# Antibody Fv variants against an Smr domain-containing protein

The target is an Smr domain-containing protein from Poribacteria bacterium: MVKLDLHGVKHDKIHDTVEDFILCHDPPLEIITGNSGKMKQLVIEKLSEYDFQYRYKDWMNLGSLIIYETDDCQRSEG

The starting Fv, numbered sequentially along each chain: VH: QVQLQQSGTELVMPGASVKMSCKASGYTFTQYALHWVKQRPGQGLEWIGSIDNVFNKISHNEKFKGKATLTVDESSSTAYMQLSSLTSEDSAVYFCSRFDILLLYSDYWGQGTSVTVSS VL: DIVLTQSPAILSVSPGERVSFSCRASQNINDNLHWYQQRTNESPRLIIKYIDDLLSGIPSRFSGSGSGTDFTLSINSVESEDIADYYCQQINSLPLTFGGGTKLELK

Folding the sequences together gives this model.
């Protein structure tokens, strides 16, 4: 499972970083947000623009989102 | 117009059980969790547990495990909480609230169900 | 369990005064703190999420600040409609917990 770790990424870079990740990889994917509510909000804002299913990895660990089933990383078929 | 309509006041005897309801309207019921919260007179708020309608998962505050049973009827968009083996410590107002399982906050609350356990 | 300690238990103020509510967590909860208002005989109402993010319809005289373990709710100029109990809540870890509340009343 391909992972994106957002620790240390500035908040103003999050939308682009997440978008690049989800457009270039196939689910299942993991995005490590850490335990910041602001980071989670930014990530979910971007994900909501796409037709994904996503949920937290674990109720005991809310620091990661798992992304399922997507048409959002379009394959370049040309 | 999101609305959570809770069932009416309960006057019950010690040792009995009570089942209360929380009927949701104005949103897609299966996209949110429902939380249950207890408030005793003059006391703060206690989280009892949640039922996650997306994954049909129940989480309890360990303090209420065995006391509170959470269920849902998706076809009627109604959540239920049953309290068993009632004592005077269970006399409280019980709230349901809609909880965003992704952004992690409760944005809408029911009006509360008052339970009084008499001697 | 994460304990949230709110102080003081009661704030008595005159209209127009600035007031601050304290919430202290027993361990680091990052920004995972919400504030609720509860007027007499009403349900709790979420007014601020994630320390400082005001909900739609909440007057701008309300604000939040803090981080980690120390958090503050402020009302810049108290109005009579602000008379209520105020609770902080952490959503950092289960079980979710609330502070004991601070009652705001008029002198």
């Amino acid at each position: 499972m391909v992972k994106l770790d957002l620790h240390g990424v500035k908040h103003d870079k999050i939308h682009d970083t997440v978008e690049d990740f989800i457009l270039c990889h196939d689910p299942p994917l993991e995005i490590i947000t850490g335990n910041s509510g602001k980071m989670k909000q930014l990530v979910i804002e971007k994900l909501s623009e796409y037709d994904f299913q996503y949920r937290y990895k674990d109720w005991m660990n809310l620091g990661s989102l798992i992304i399922y089933e997507t048409d959002d990383c379009q394959r370049s078929e040309g | 117009q999101v609305q959570l309509q809770q069932s009416g006041t309960e006057l019950v005897m010690p040792g009995a059980s009570v089942k209360m309801s929380c009927k949701a309207s104005g949103y897609t019921f299966t996209q949110y969790a429902l939380h249950w919260v207890k408030q005793r007179p003059g006391q703060g708020l206690e989280w009892i547990g949640s039922i996650d309608n997306v994954f049909n998962k129940i989480s309890h505050n360990e303090k209420f495990k065995g006391k509170a049973t959470l269920t849902v009827d998706e076809s009627s968009s109604t959540a239920y909480m049953q309290l068993s083996s009632l004592t005077s410590e269970d006399s409280a107002v019980y709230f349901c609230s809609r909880f965003d399982i992704l952004l992690l906050y409760s944005d809408y609350w029911g009006q509360g169900t008052s339970v009084t356990v008499s001697s | 369990d994460i304990v949230l300690t709110q102080s003081p238990a009661i704030l008595s103020v005159s209209p127009g005064e600035r007031v601050s509510f304290s919430c202290r967590a027993s361990q680091n909860i990052n920004d995972n703190l919400h504030w609720y208002q509860q007027r007499t005989n009403e349900s709790p109402r979420l007014i601020i999420k994630y320390i400082d993010d005001l909900l739609s319809g909440i007057p701008s005289r309300f604000s939040g600040s803090g981080s980690g373990t120390d958090f503050t709710l402020s009302i810049n100029s108290v109005e009579s409609e602000d008379i209520a109990d105020y609770y902080c809540q952490q959503i950092n870890s289960l079980p979710l917990t609330f502070g004991g509340g601070t009652k705001l009343e008029l002198k």

Every structure and outcome here is a computed prediction, and none is a laboratory measurement.

## Heavy-chain F55Y

Could F55Y cost the starting design, our first incumbent, some of its grip on the target?

Result: No, the predicted grip stays about the same. In CDR-H2, phenylalanine rests against target R55. Tyrosine keeps that contact and adds a hydrogen bond to the backbone of target Y56, without an evident benefit. F55 stays.

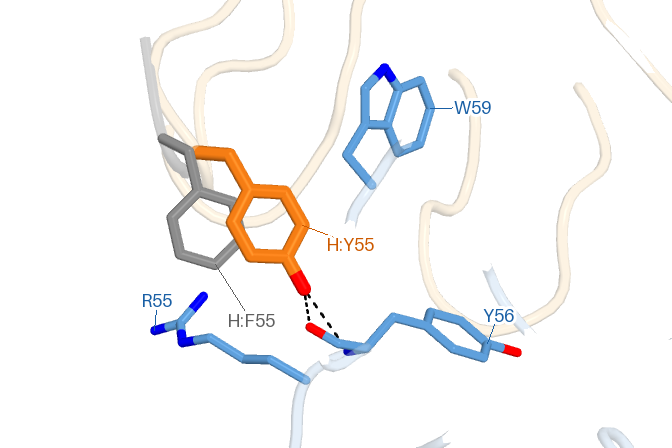
Heavy-chain F55Y near target R55, Y56 and W59, with the old binder laid onto the new pose, the old side chain gray, the new one orange and target residues blue. Here and below, any dashes link polar atoms that lie close in one sampled model; the text follows the consensus of the predictions, so the two can differ.

## Heavy-chain F55I

What is the predicted consequence of F55I for binding?

Result: Reduced binding. Isoleucine only grazes target R55. Since phenylalanine and tyrosine both serve here, the position probably benefits from the reach and flat face of an aromatic ring. The replacement is dropped.

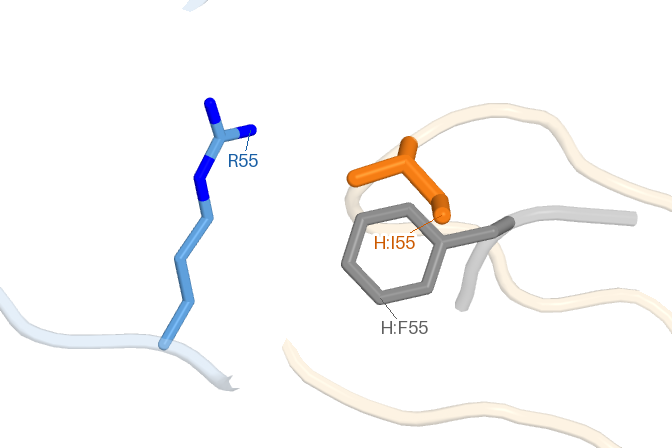
Heavy-chain F55I beside target R55.

## Light-chain D53E

Does D53E render the binder less effective?

Result: No, it is predicted to be about equally effective. The CDR-L2 aspartate hardly reaches target Q41, while the longer glutamate hydrogen-bonds to it. That bond may merely replace one with water. The incumbent stands.

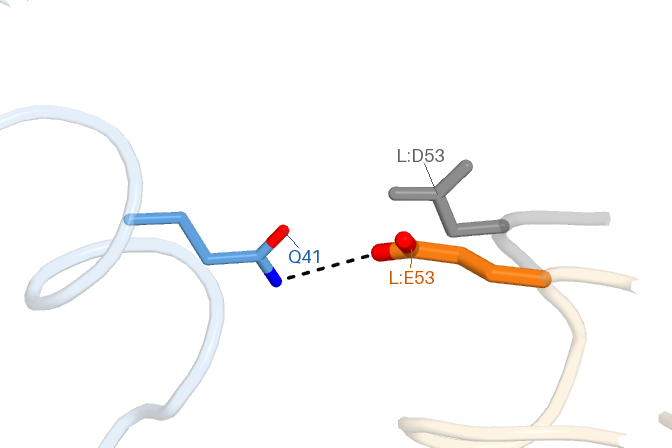
Light-chain D53E beside target Q41.

## Light-chain D31H

Could D31H loosen the binder's hold?

Result: Yes, the predicted hold is far weaker. In CDR-L1, aspartate hydrogen-bonds to target S36 and to the backbone of G37 and K38, where a loop enters a helix. The histidine variant cannot be placed reliably, so its contacts are unknown. A small carboxylate suits the backbone NH groups at the start of a helix, a role histidine probably cannot fill. D31 stays.

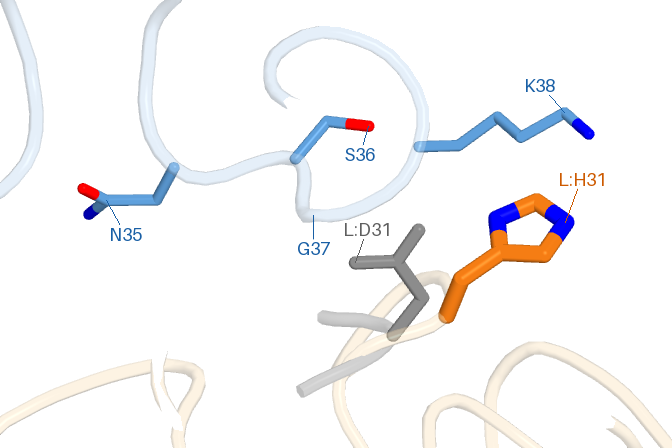
Light-chain D31H with target N35, S36, G37 and K38.

## Heavy-chain I101V

What is I101V expected to do to binding?

Result: Essentially unaltered binding. Both side chains at this CDR-H3 position only brush target Y56, so trimming a carbon presumably costs little. The incumbent keeps isoleucine.

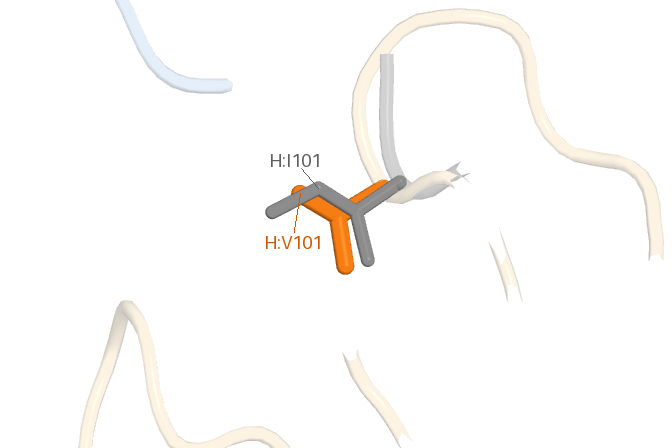
Heavy-chain I101V, with no target residue close enough to be drawn.

## Heavy-chain D52M

Is the D52M variant less effective at binding?

Result: No, it is modelled as about equally effective. The CDR-H2 aspartate makes marginal contact with target W59, whereas methionine lies against it. A flexible, nonpolar side chain suits tryptophan, yet the closer contact brings no clear gain and is not adopted.

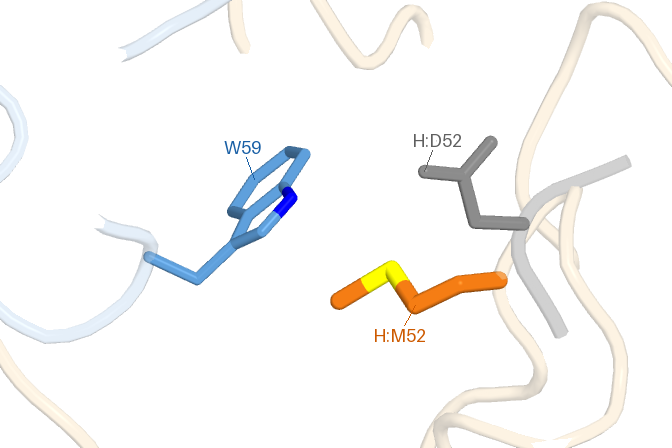
Heavy-chain D52M beside target W59.

## Heavy-chain K57V

Might K57V cost the binder some grip?

Result: No, the computed grip is much as before. Lysine and valine in CDR-H2 both lean on target W59, and in the variant heavy-chain D52 also hydrogen-bonds to that tryptophan. The lysine's charge seems dispensable, but the incumbent stands.

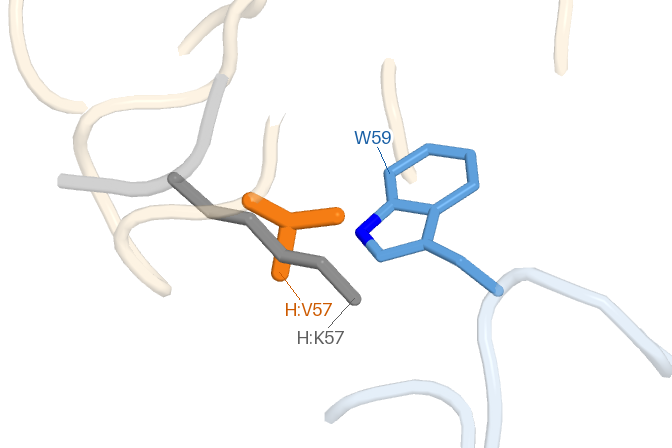
Heavy-chain K57V beside target W59.

## Light-chain L96Y

What follows for predicted binding from L96Y?

Result: Enhanced binding. Neither residue at this CDR-L3 position holds a steady contact with the target. The gains appear elsewhere: heavy-chain L102 settles against target Y56, and light-chain D31 against target K38. The larger ring may brace the binding loops, though the contacts do not establish how. This variant becomes the incumbent.

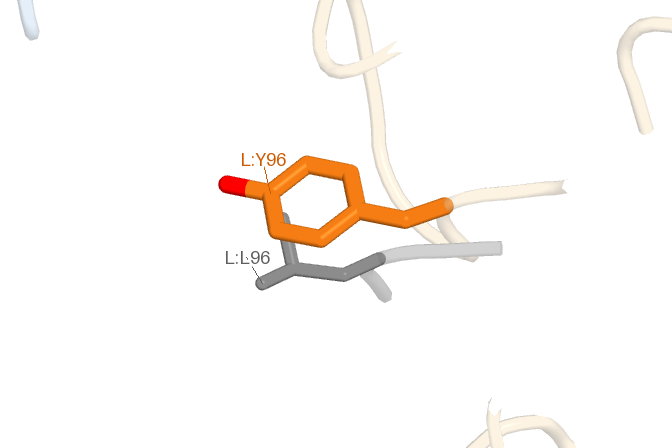
Light-chain L96Y, with no target residue close enough to be drawn.

## Heavy-chain L102Y

Does L102Y make the new incumbent less effective?

Result: No, predicted binding is about equal. In CDR-H3, leucine lies along target strand residues Y54 and Y56, and its backbone hydrogen-bonds to Y56. Tyrosine preserves all this and also reaches target R55. There appears to be room for a ring but no reward, so L102 stays.

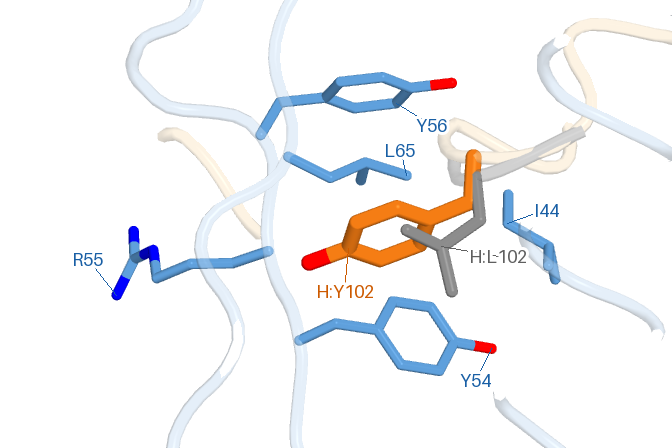
Heavy-chain L102Y among target I44, Y54, R55, Y56 and L65.

## Light-chain Y50K

Could Y50K weaken the grip?

Result: Yes, the modelled grip loosens sharply. The CDR-L2 tyrosine covers target G37, whose lack of a side chain lets a ring approach the helix closely. Lysine still touches G37 and also meets target K38. Losing the flat ring while bringing positive charges together is a plausible explanation. Y50 stays.

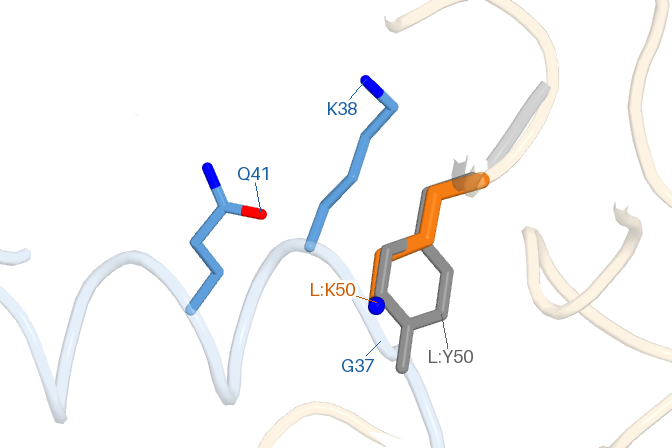
Light-chain Y50K near target G37, K38 and Q41.

## Heavy-chain L102I

What binding consequence is predicted for L102I?

Result: Reduced binding. Isoleucine keeps leucine's contacts with target Y54 and Y56, including the backbone hydrogen bond, and adds target I44, so the contacts do not explain the loss. Unlike leucine and tyrosine, it branches right beside the backbone, which may strain the loop. It is dropped.

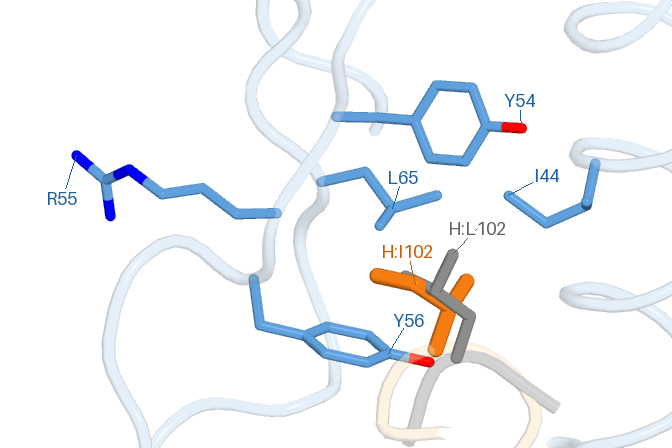
Heavy-chain L102I among target I44, Y54, R55, Y56 and L65.

## Light-chain N30I

Does N30I leave the binder less effective?

Result: No, it is predicted to be more effective. The CDR-L1 asparagine only skims target N35, whereas isoleucine fits against both N35 and S36. Even a polar loop offers surface for close packing, and isoleucine may also shelter the neighbouring hydrogen bonds from water. The incumbent now carries light-chain N30I + L96Y.

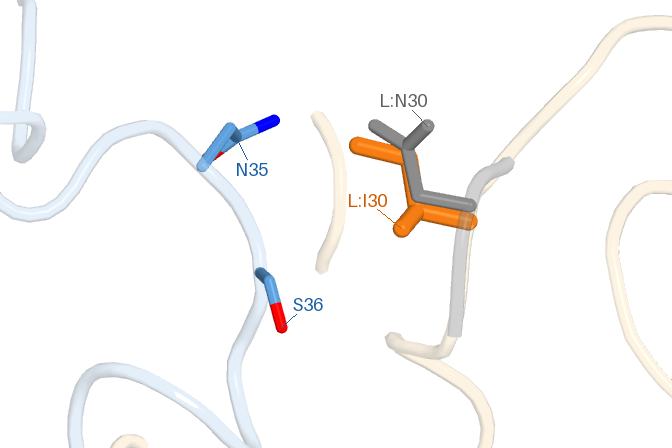
Light-chain N30I beside target N35 and S36.

## Light-chain N32H

Could N32H cost the incumbent some of its hold?

Result: Yes, the predicted loss is large. This CDR-L1 asparagine hydrogen-bonds to the backbone of target N35 and G37. Histidine keeps the N35 bond and presses against that residue, but loses the G37 bond. Light-chain I30 and D31 also lose packing against target S36, and D31 against target K38. The bulkier ring probably disturbs the whole loop's fit. N32 stays.

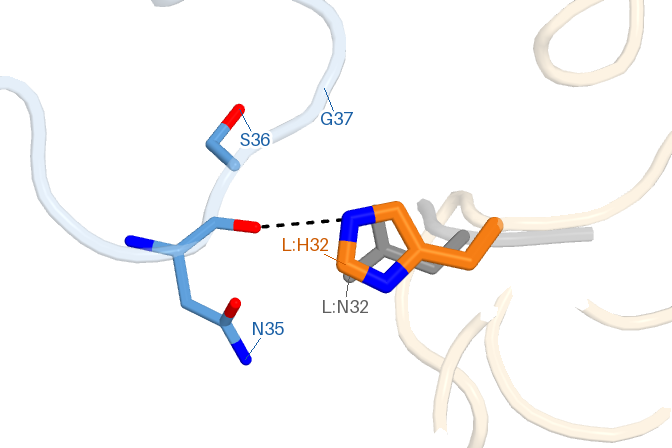
Light-chain N32H near target N35, S36 and G37.

## Heavy-chain L103E

How is L103E expected to affect binding?

Result: Reduced binding. The CDR-H3 leucine nestles against Q41 and I44 on the target helix, which glutamate scarcely touches. Target Q41 also trades its hydrogen bond with light-chain framework residue K49 for one with light-chain D53. A charged group seems a poor match for this partly nonpolar patch, and the incumbent stands.

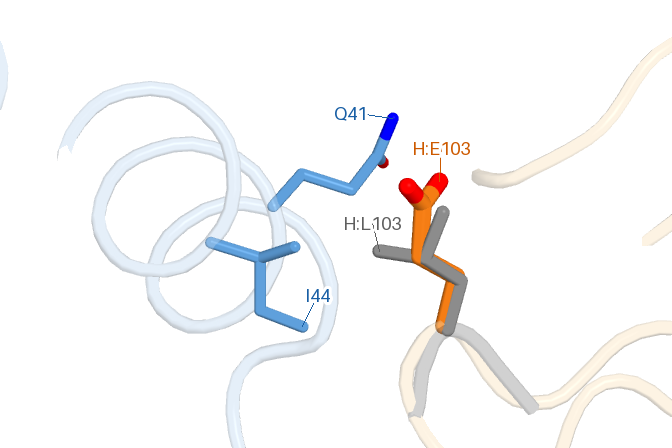
Heavy-chain L103E near target Q41 and I44.

## Heavy-chain L103W

Does L103W render the binder less effective?

Result: Yes, it is computed to be less effective. Tryptophan retains contact with target Q41 and I44, but the surroundings shift. Heavy-chain L104 takes over contact with target Y56 from L102, and light-chain N92 gains a backbone hydrogen bond to target N35. Meanwhile, light-chain N32 loses its bond to target G37, and light-chain Y50 leaves target Q41. Together with the glutamate result, this suggests a site for a medium-sized nonpolar residue. L103 stays.

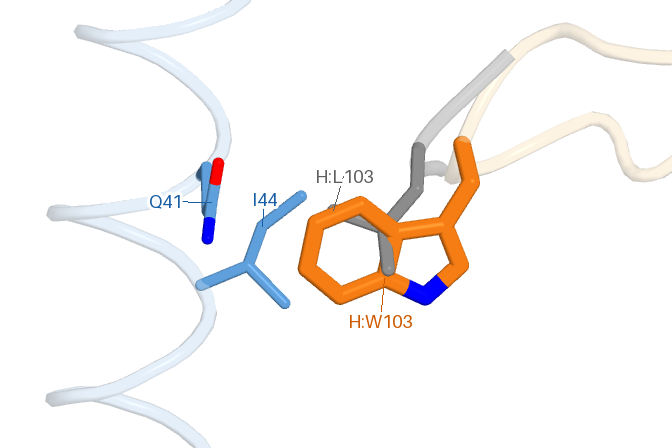
Heavy-chain L103W near target Q41 and I44.

## Heavy-chain I101V

Could I101V cost any grip alongside light-chain N30I + L96Y?

Result: No, the predicted grip again stays about the same. Either residue remains at the fringe of target Y56, and the incumbent is retained.

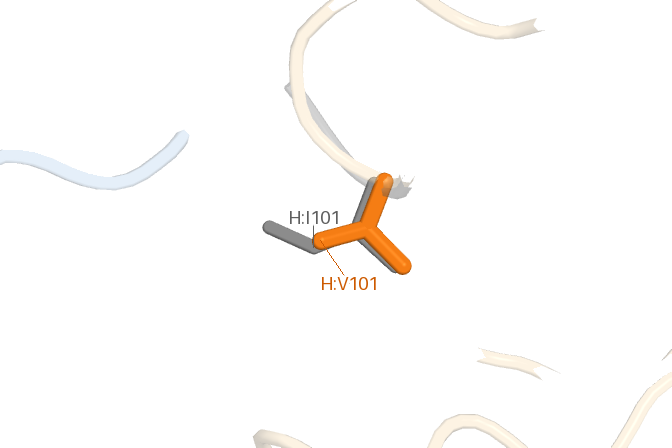
Heavy-chain I101V, with no target residue near enough to be shown.

## What the target wants

The best design carries light-chain N30I + L96Y. It is predicted to bind far better than the start, although confidence in its interface is only moderate.

Final sequence: VH: QVQLQQSGTELVMPGASVKMSCKASGYTFTQYALHWVKQRPGQGLEWIGSIDNVFNKISHNEKFKGKATLTVDESSSTAYMQLSSLTSEDSAVYFCSRFDILLLYSDYWGQGTSVTVSS VL: DIVLTQSPAILSVSPGERVSFSCRASQNIIDNLHWYQQRTNESPRLIIKYIDDLLSGIPSRFSGSGSGTDFTLSINSVESEDIADYYCQQINSLPYTFGGGTKLELK

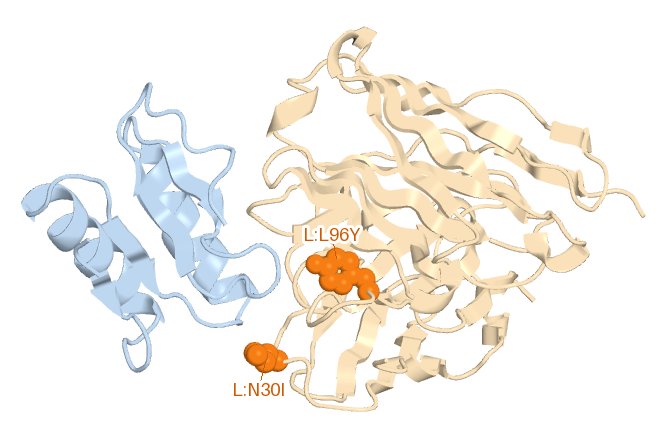
The whole final complex, with the target pale blue, the binder pale orange and side chains that differ from the start as orange spheres.

Around target N35 to K38, the predictions favor compact hydrogen-bonding residues at light-chain D31 and N32, flanked by nonpolar I30. They also favor light-chain Y50 over target G37 and Q41, and light-chain Y96 away from direct contact. In the final model, light-chain D52 forms a salt bridge with target K38, while light-chain K49 and N92 hydrogen-bond to target Q41 and N35, respectively; none of these was varied.

On the heavy chain, the predictions favor leucine or tyrosine at 102 along the target strand, leucine at 103 against the helix, and an aromatic ring at 55, which finally rests on target Y56 and W59. Heavy-chain L104, untested, contacts target K40 and L62. Heavy-chain positions 52, 57 and 101 and light-chain position 53 tolerate the replacements tried.

The predictions argue most strongly against histidine at light-chain 31 or 32 and lysine at light-chain 50. They also disfavor isoleucine at heavy-chain 55 or 102, and glutamate or tryptophan at heavy-chain 103. An added contact alone is no assurance of better predicted binding.